Nanobody design against Huntingtin-interacting protein K

The starting design was a 115-residue nanobody with no reliably predicted position on its target, Huntingtin-interacting protein K. All structures here were computed, and each effect reflects how a modelled interface was rated, with nothing measured.

Target sequence: MSVIGDRRSREQKAKQEREKELAKVTIKKEDLELIMNEMEISRAAAERSLREHMGNVVDALITLTN

Starting nanobody: EVQLVESGGGLVQAGESLRLSCAASGSISSAKIVGWYRQPPGKQREGVAAITSSGATLYAESVKGRFAISKANAKNTVYLQMNSLRPEDTAVYYCKVDDDGGFYWGQGTQVTVSS

The predicted pose of the binder on its target:
């Protein structure tokens, strides 16, 4: 139980570092369109998934099927 | 329940080709997505290629133009043709099947590309 506070702080730091890396990600239009079409979701949702997966279209698509 | 067994990995020189196979113990014809992931040394597992139920193929940017995914439903097998291999393609390669009942992973096959 003493680790709960430390874990939350580590998770917040990790989130900030991840967001910095996400900002560097280049999103390809063809990948966005493919995900939007296959999953029938908005551009914003497809873009978010691609950024969360560092531009990896395979990861982004498969995670969305979950 | 579906079991997956990857094969075809090995040690090759940069620029060479390998063809990976993933044999499924059951039908994969109704799978929503079938794909390949890899885990490079010291890194997280990452997606490499996928083929959807509509027949669309997807590739990670690092492998586009070099890798080709296909499946043979009659054989319950998924293939990954890997051409122009590079040292950074070194990883354990896993196949993955996504269907209504959940996700299934294989045991993995090692691919090592030396310069």
């Amino acid at each position: 139980m003493s680790v709960i506070g430390d874990r939350r702080s580590r998770e917040q730091k990790a989130k900030q570092e991840r967001e910095k890396e996400l900002a560097k990600v280049t999103i390809k239009k063809e990948d966005l369109e493919l995900i939007m079409n296959e999953m029938e979701i908005s551009r914003a949702a497809a873009e978010r998934s691609l950024r969360e997966h560092m531009g990896n279209v395979v990861d982004a698509l498969i995670t969305l099927t979950n | 329940e579906v079991q997956l067994v990857e094969s075809g990995g090995g040690l090759v020189q940069a620029g060479e080709s390998l063809r990976l196979s993933c044999a499924a113990s059951g039908s994969i014809s109704s799978a929503k997505i079938v794909g390949w992931y890899r885990q490079p040394p010291g890194k997280q597992r990452e997606g490499v290629a996928a083929i959807t139920s509509s027949g669309a193929t997807l590739y990670a940017e690092s492998v586009k133009g070099r890798f080709a995914i296909s499946k043979a439903n009659a054989k319950n097998t998924v293939y990954l043709q890997m051409n122009s291999l590079r040292p950074e393609d070194t990883a354990v390669y896993y196949c993955k099947v996504d269907d209504d009942g959940g996700f299934y992973w294989g045991q993995g096959t090692q691919v090592t590309v030396s310069s």

Residues are numbered sequentially along each chain, without an antibody numbering scheme. All mutations were in the nanobody, and each variant was compared with the working design, the best one up to that point.

T57L in CDR2 and D98N in CDR3 together were predicted to strengthen binding greatly. The nanobody now had a defined pose, with N98 hydrogen-bonded to target T65 and N66, while L57 made no lasting contact. A neutral amide may suit this polar end of the target better than a carboxylate, although neither mutation was tested alone. The variant became the working design.

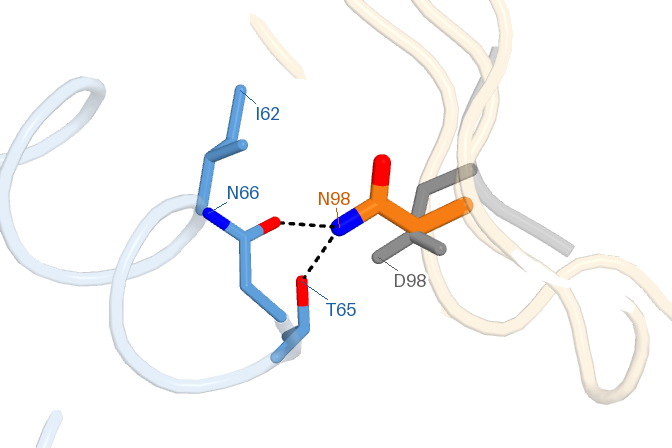
D98N near target I62, T65 and N66, with the old side chain gray, the new one orange and target residues blue. These views use one predicted model apiece and draw its polar contacts as dashes; only those that persist from model to model count as bonds in the text.

S54A in CDR2 gave a predicted loss. The serine had hydrogen-bonded to E38 on a target helix, whereas alanine only grazed it. Removing the hydroxyl probably cost the glutamate a useful partner.

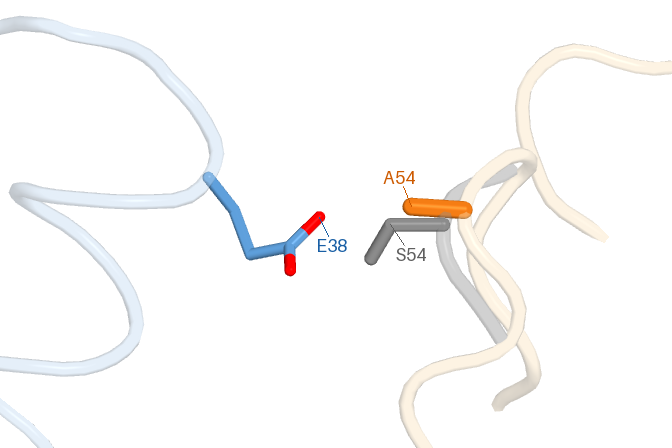
S54A beside target E38.

L58E in CDR2 was expected to reduce affinity sharply. The leucine had rested against a hydrophobic patch formed by target L34, V57, V58 and L61, and with glutamate the complex could no longer be placed reliably. Burying a charge among these side chains was probably too costly.

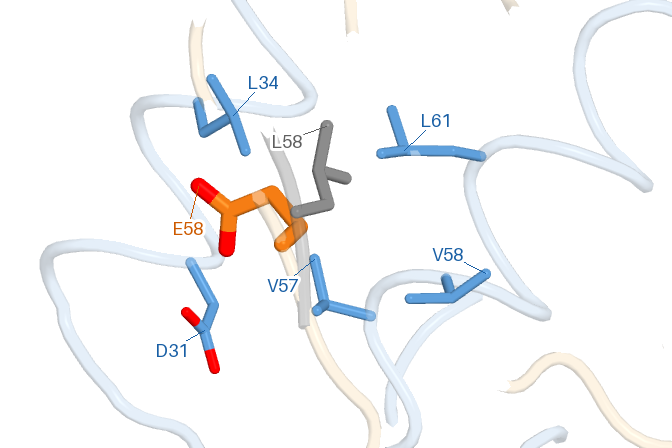
L58E with target D31, L34, V57, V58 and L61.

N98H with F103W, both in CDR3, left predicted binding about the same. H98 leaned against target T65, giving up the asparagine's hydrogen bonds. Where F103 had only brushed target N66, W103 reached target I62 and T65 and hydrogen-bonded to the T65 backbone. These changes may have cancelled out, and neither mutation was kept.

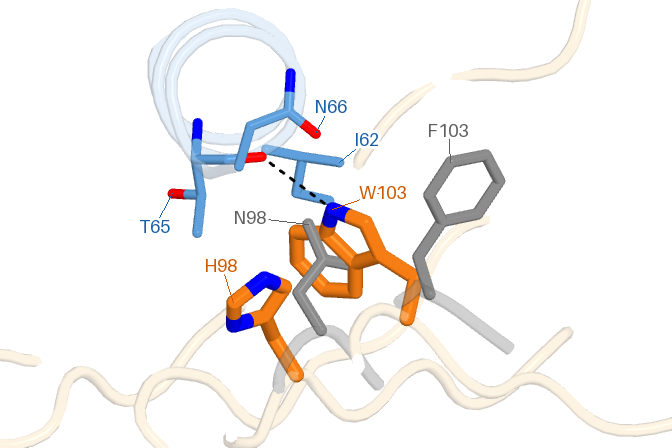
N98H and F103W with target I62, T65 and N66.

Combining I33M in CDR1 with F103H was predicted to weaken binding. I33 had touched target L61, I62 and T65, but methionine retained only L61 and I62. H103 lay against target N66 and hydrogen-bonded to it, while nanobody N98 lost its own bond to that residue. This variant alone could not separate the two effects.

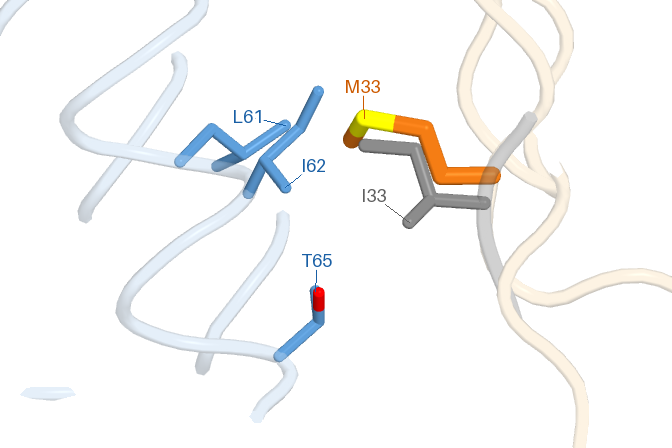
I33M with target L61, I62 and T65.

L58N with N98S brought a large predicted loss, and the pose became uncertain. Asparagine put a polar group where leucine had covered the hydrophobic patch, and serine shortened the side chain that had bonded to target T65 and N66. Either could have contributed.

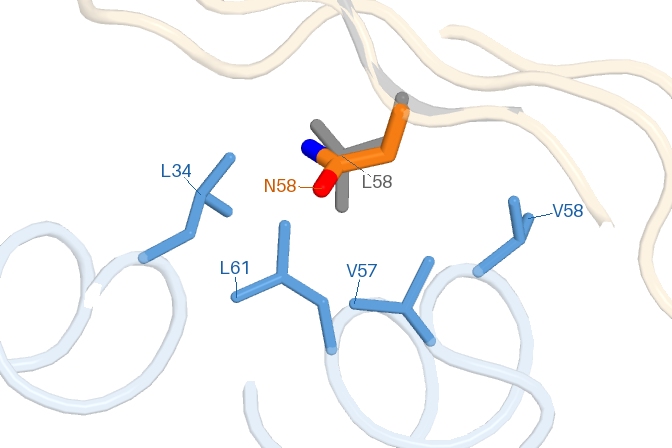
L58N laid onto the earlier design's pose, with target L34, V57, V58 and L61.

S54N and L58F together were expected to reduce affinity. N54 kept the hydrogen bond to target E38 and also pressed against it. F58 still met target L34, V57 and L61, but left target V58 and spread toward I35 and E38, while nanobody T52 gained contact with target L61. The ring may have fitted the patch less well despite its wider reach.

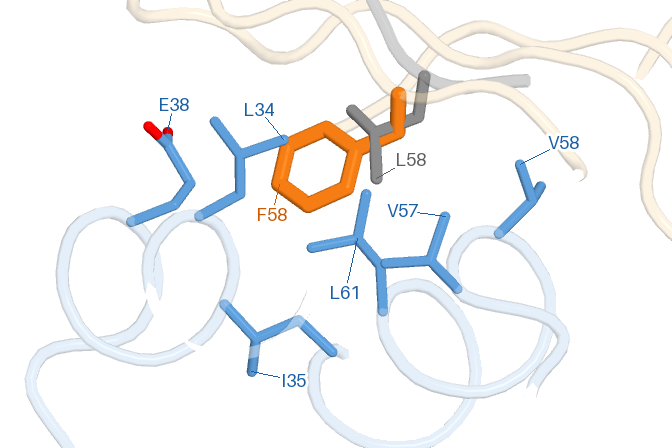
L58F with target L34, I35, E38, V57, V58 and L61.

For L58E with Y59S in CDR2, the result was a large predicted loss, with no dependable pose. Y59 had only skimmed target V57 and V58. Since L58E had already done as much by itself, this said little about the serine.

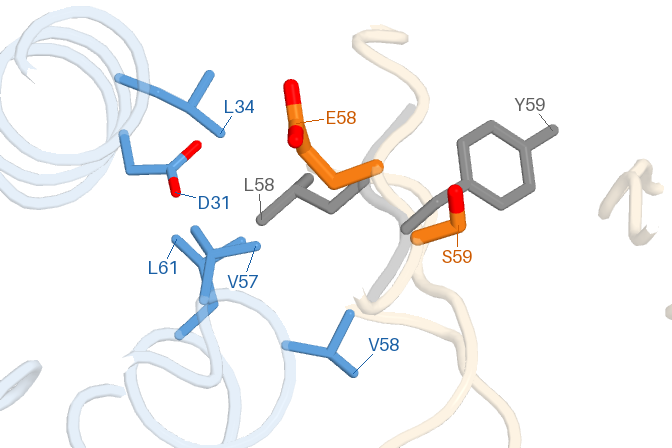
L58E and Y59S with target D31, L34, V57, V58 and L61.

Pairing S54N with A56V in CDR2 made no clear difference to predicted affinity. N54 preserved the hydrogen bond to target E38, and V56 settled against target L34 and E38, where alanine had hardly reached E38. The added contact brought no net benefit, and the working design stayed unchanged. Asparagine appeared tolerable at position 54, pointing to the phenylalanine as the likelier problem in the S54N and L58F pair.

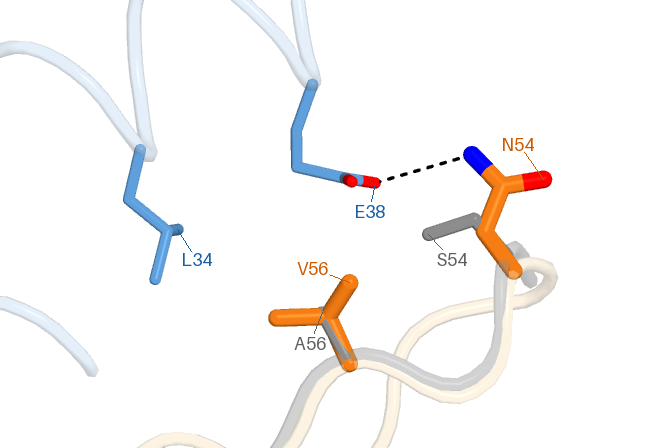
A56V and S54N with target L34 and E38.

I33M with L58V was predicted to weaken binding. M33 again lacked the isoleucine's contact with target T65, and the smaller valine held target L34, V57 and L61 but not target V58. Nanobody K32 and N98 came to rest against T65, but N98 lost its hydrogen bonds to T65 and N66. That disruption may have mattered, though it could not be assigned to either mutation.

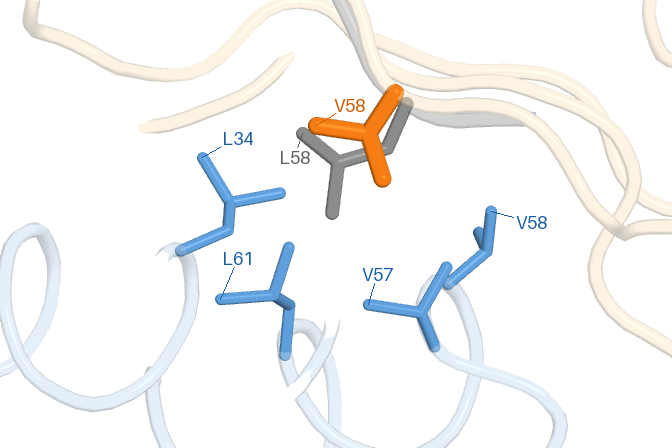
L58V with target L34, V57, V58 and L61.

A predicted loss followed K32P in CDR1. The lysine had made only glancing contact with target T65 and proline made none that persisted, while nanobody F103 gained contact with target N66. These small shifts did not explain the result; proline may have constrained the loop unfavorably.

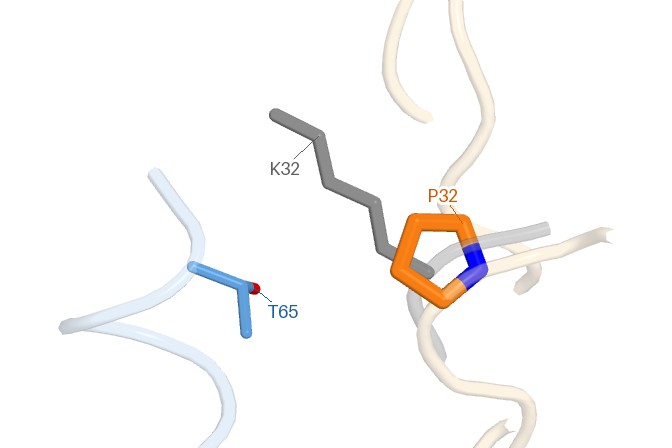
K32P near target T65.

T52R in CDR2 was expected to reduce affinity. Threonine had sat against target E38 and hydrogen-bonded to it. Arginine formed a salt bridge there, touched target L61 and hydrogen-bonded to target T65, but nanobody I33 lost contact with L61 and N98 lost its bond to T65. The long side chain seemed to gain contacts at its neighbors' expense.

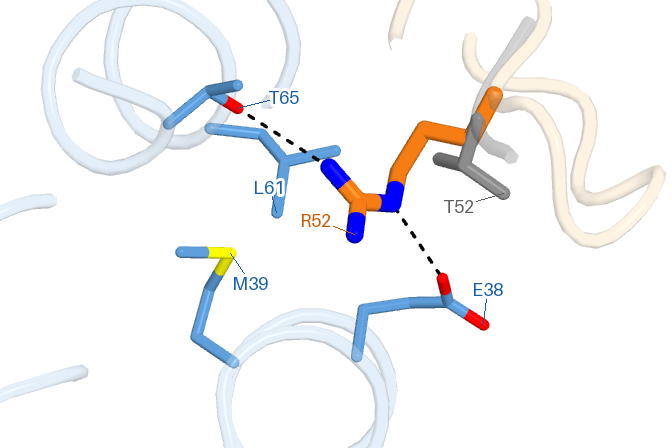
T52R with target E38, M39, L61 and T65.

F103H alone was predicted to strengthen binding. Histidine made steady contact with target N66, which phenylalanine had only brushed, and its smaller, polar ring may suit that asparagine better. The mutation joined the working design. Its benefit here also implicated I33M in the earlier loss when the two were combined.

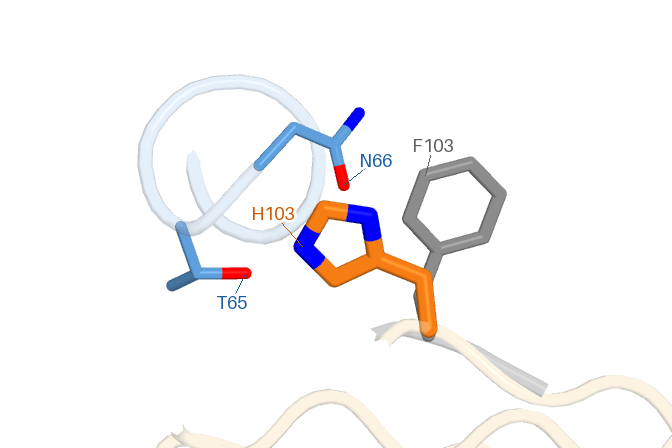
F103H with target T65 and N66.

S54A with Y59P was expected to reduce affinity greatly, leaving no settled pose. Alanine removed the hydrogen bond to target E38, and proline replaced a tyrosine that lightly touched target V57 and V58. S54A alone had been less damaging, so proline may have added to the loss by distorting the backbone beside nanobody L58.

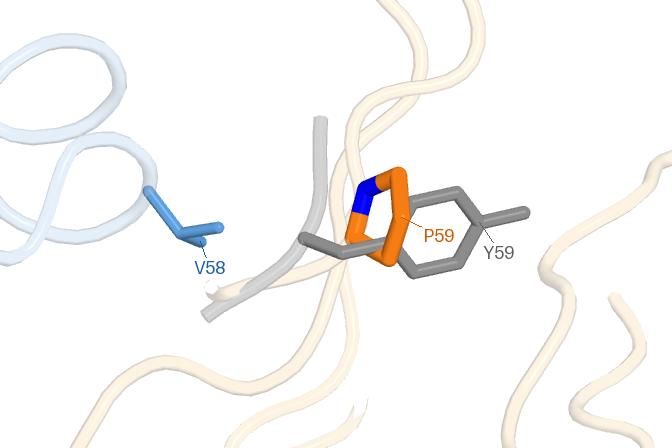
Y59P laid onto the earlier design's pose, with target V58.

L58Q with H103T produced a large predicted loss, and the nanobody again had no reliable placement. Leucine had covered target L34, V57 and L61, and histidine had met target N66. Both sites changed at once, but the result matched every other variant with a polar or charged residue at nanobody position 58.

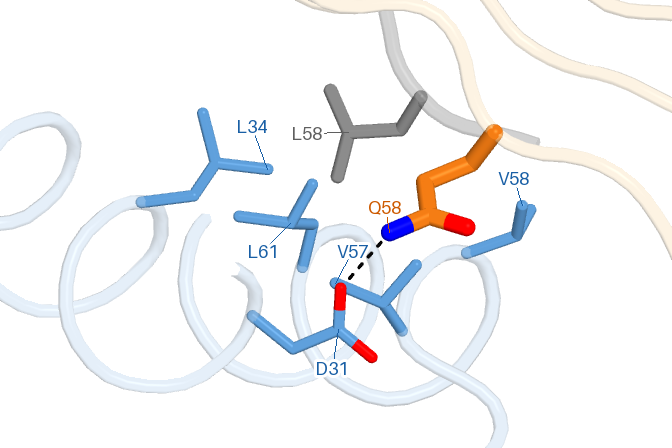
L58Q with target D31, L34, V57, V58 and L61.

L58V with D100H in CDR3 was expected to enhance affinity, and both mutations were kept. Valine retained the leucine's contacts with target L34, V57 and L61, while neither residue at position 100 touched the target consistently. Nanobody K32 gained a hydrogen bond to the target T65 backbone, and nanobody G47 lost its backbone bond to target D59. The contacts did not clearly explain the gain or show which mutation drove it. Valine at least appeared acceptable without I33M.

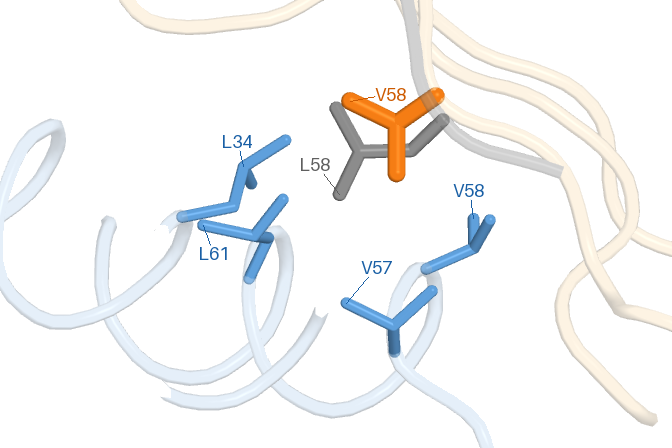
L58V with target L34, V57, V58 and L61.

This was the best design overall, carrying T57L, L58V, D98N, D100H and F103H. It showed a large predicted gain over the start, although its modelled interface was only moderately certain.

Final nanobody: EVQLVESGGGLVQAGESLRLSCAASGSISSAKIVGWYRQPPGKQREGVAAITSSGALVYAESVKGRFAISKANAKNTVYLQMNSLRPEDTAVYYCKVNDHGGHYWGQGTQVTVSS

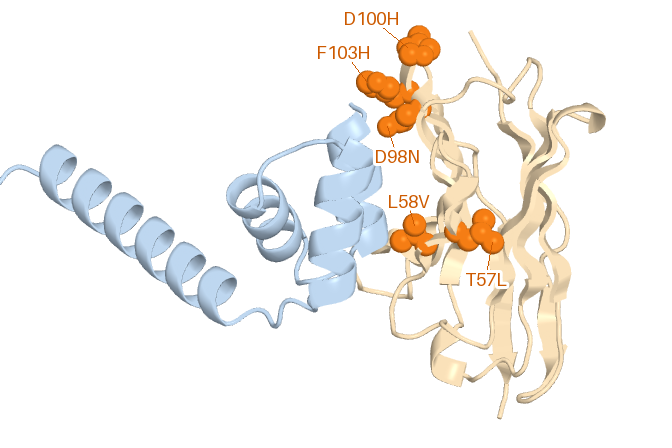
The whole final complex, with the target pale blue, the nanobody pale orange and side chains that differ from the start as orange spheres.

Overall, the predictions favored an aliphatic anchor with polar partners around it. The target's helical patch of L34, V57 and L61 was best matched by leucine or valine at nanobody position 58, and target L61, I62 and T65 by isoleucine at position 33. Target E38 suited compact hydrogen-bond donors: threonine at 52, and serine or asparagine at 54. At the target's C-terminal T65 and N66, the favored partners were asparagine at 98 and histidine at 103, with K32 bonding to the T65 backbone.

The unmutated framework also contributed in the final model. Nanobody Y37 met target D59 and I62, G47 bonded through its backbone to target N56, and nanobody E61 and K64 formed salt bridges with target K28 and E30, respectively.

The predictions argued most strongly against a polar or charged residue at nanobody position 58. They also disfavored methionine at 33, arginine at 52, alanine at 54 and proline at 32, and, less certainly, phenylalanine at 58 and proline at 59. Larger side chains that added contacts gave no predicted advantage when existing ones were lost in exchange.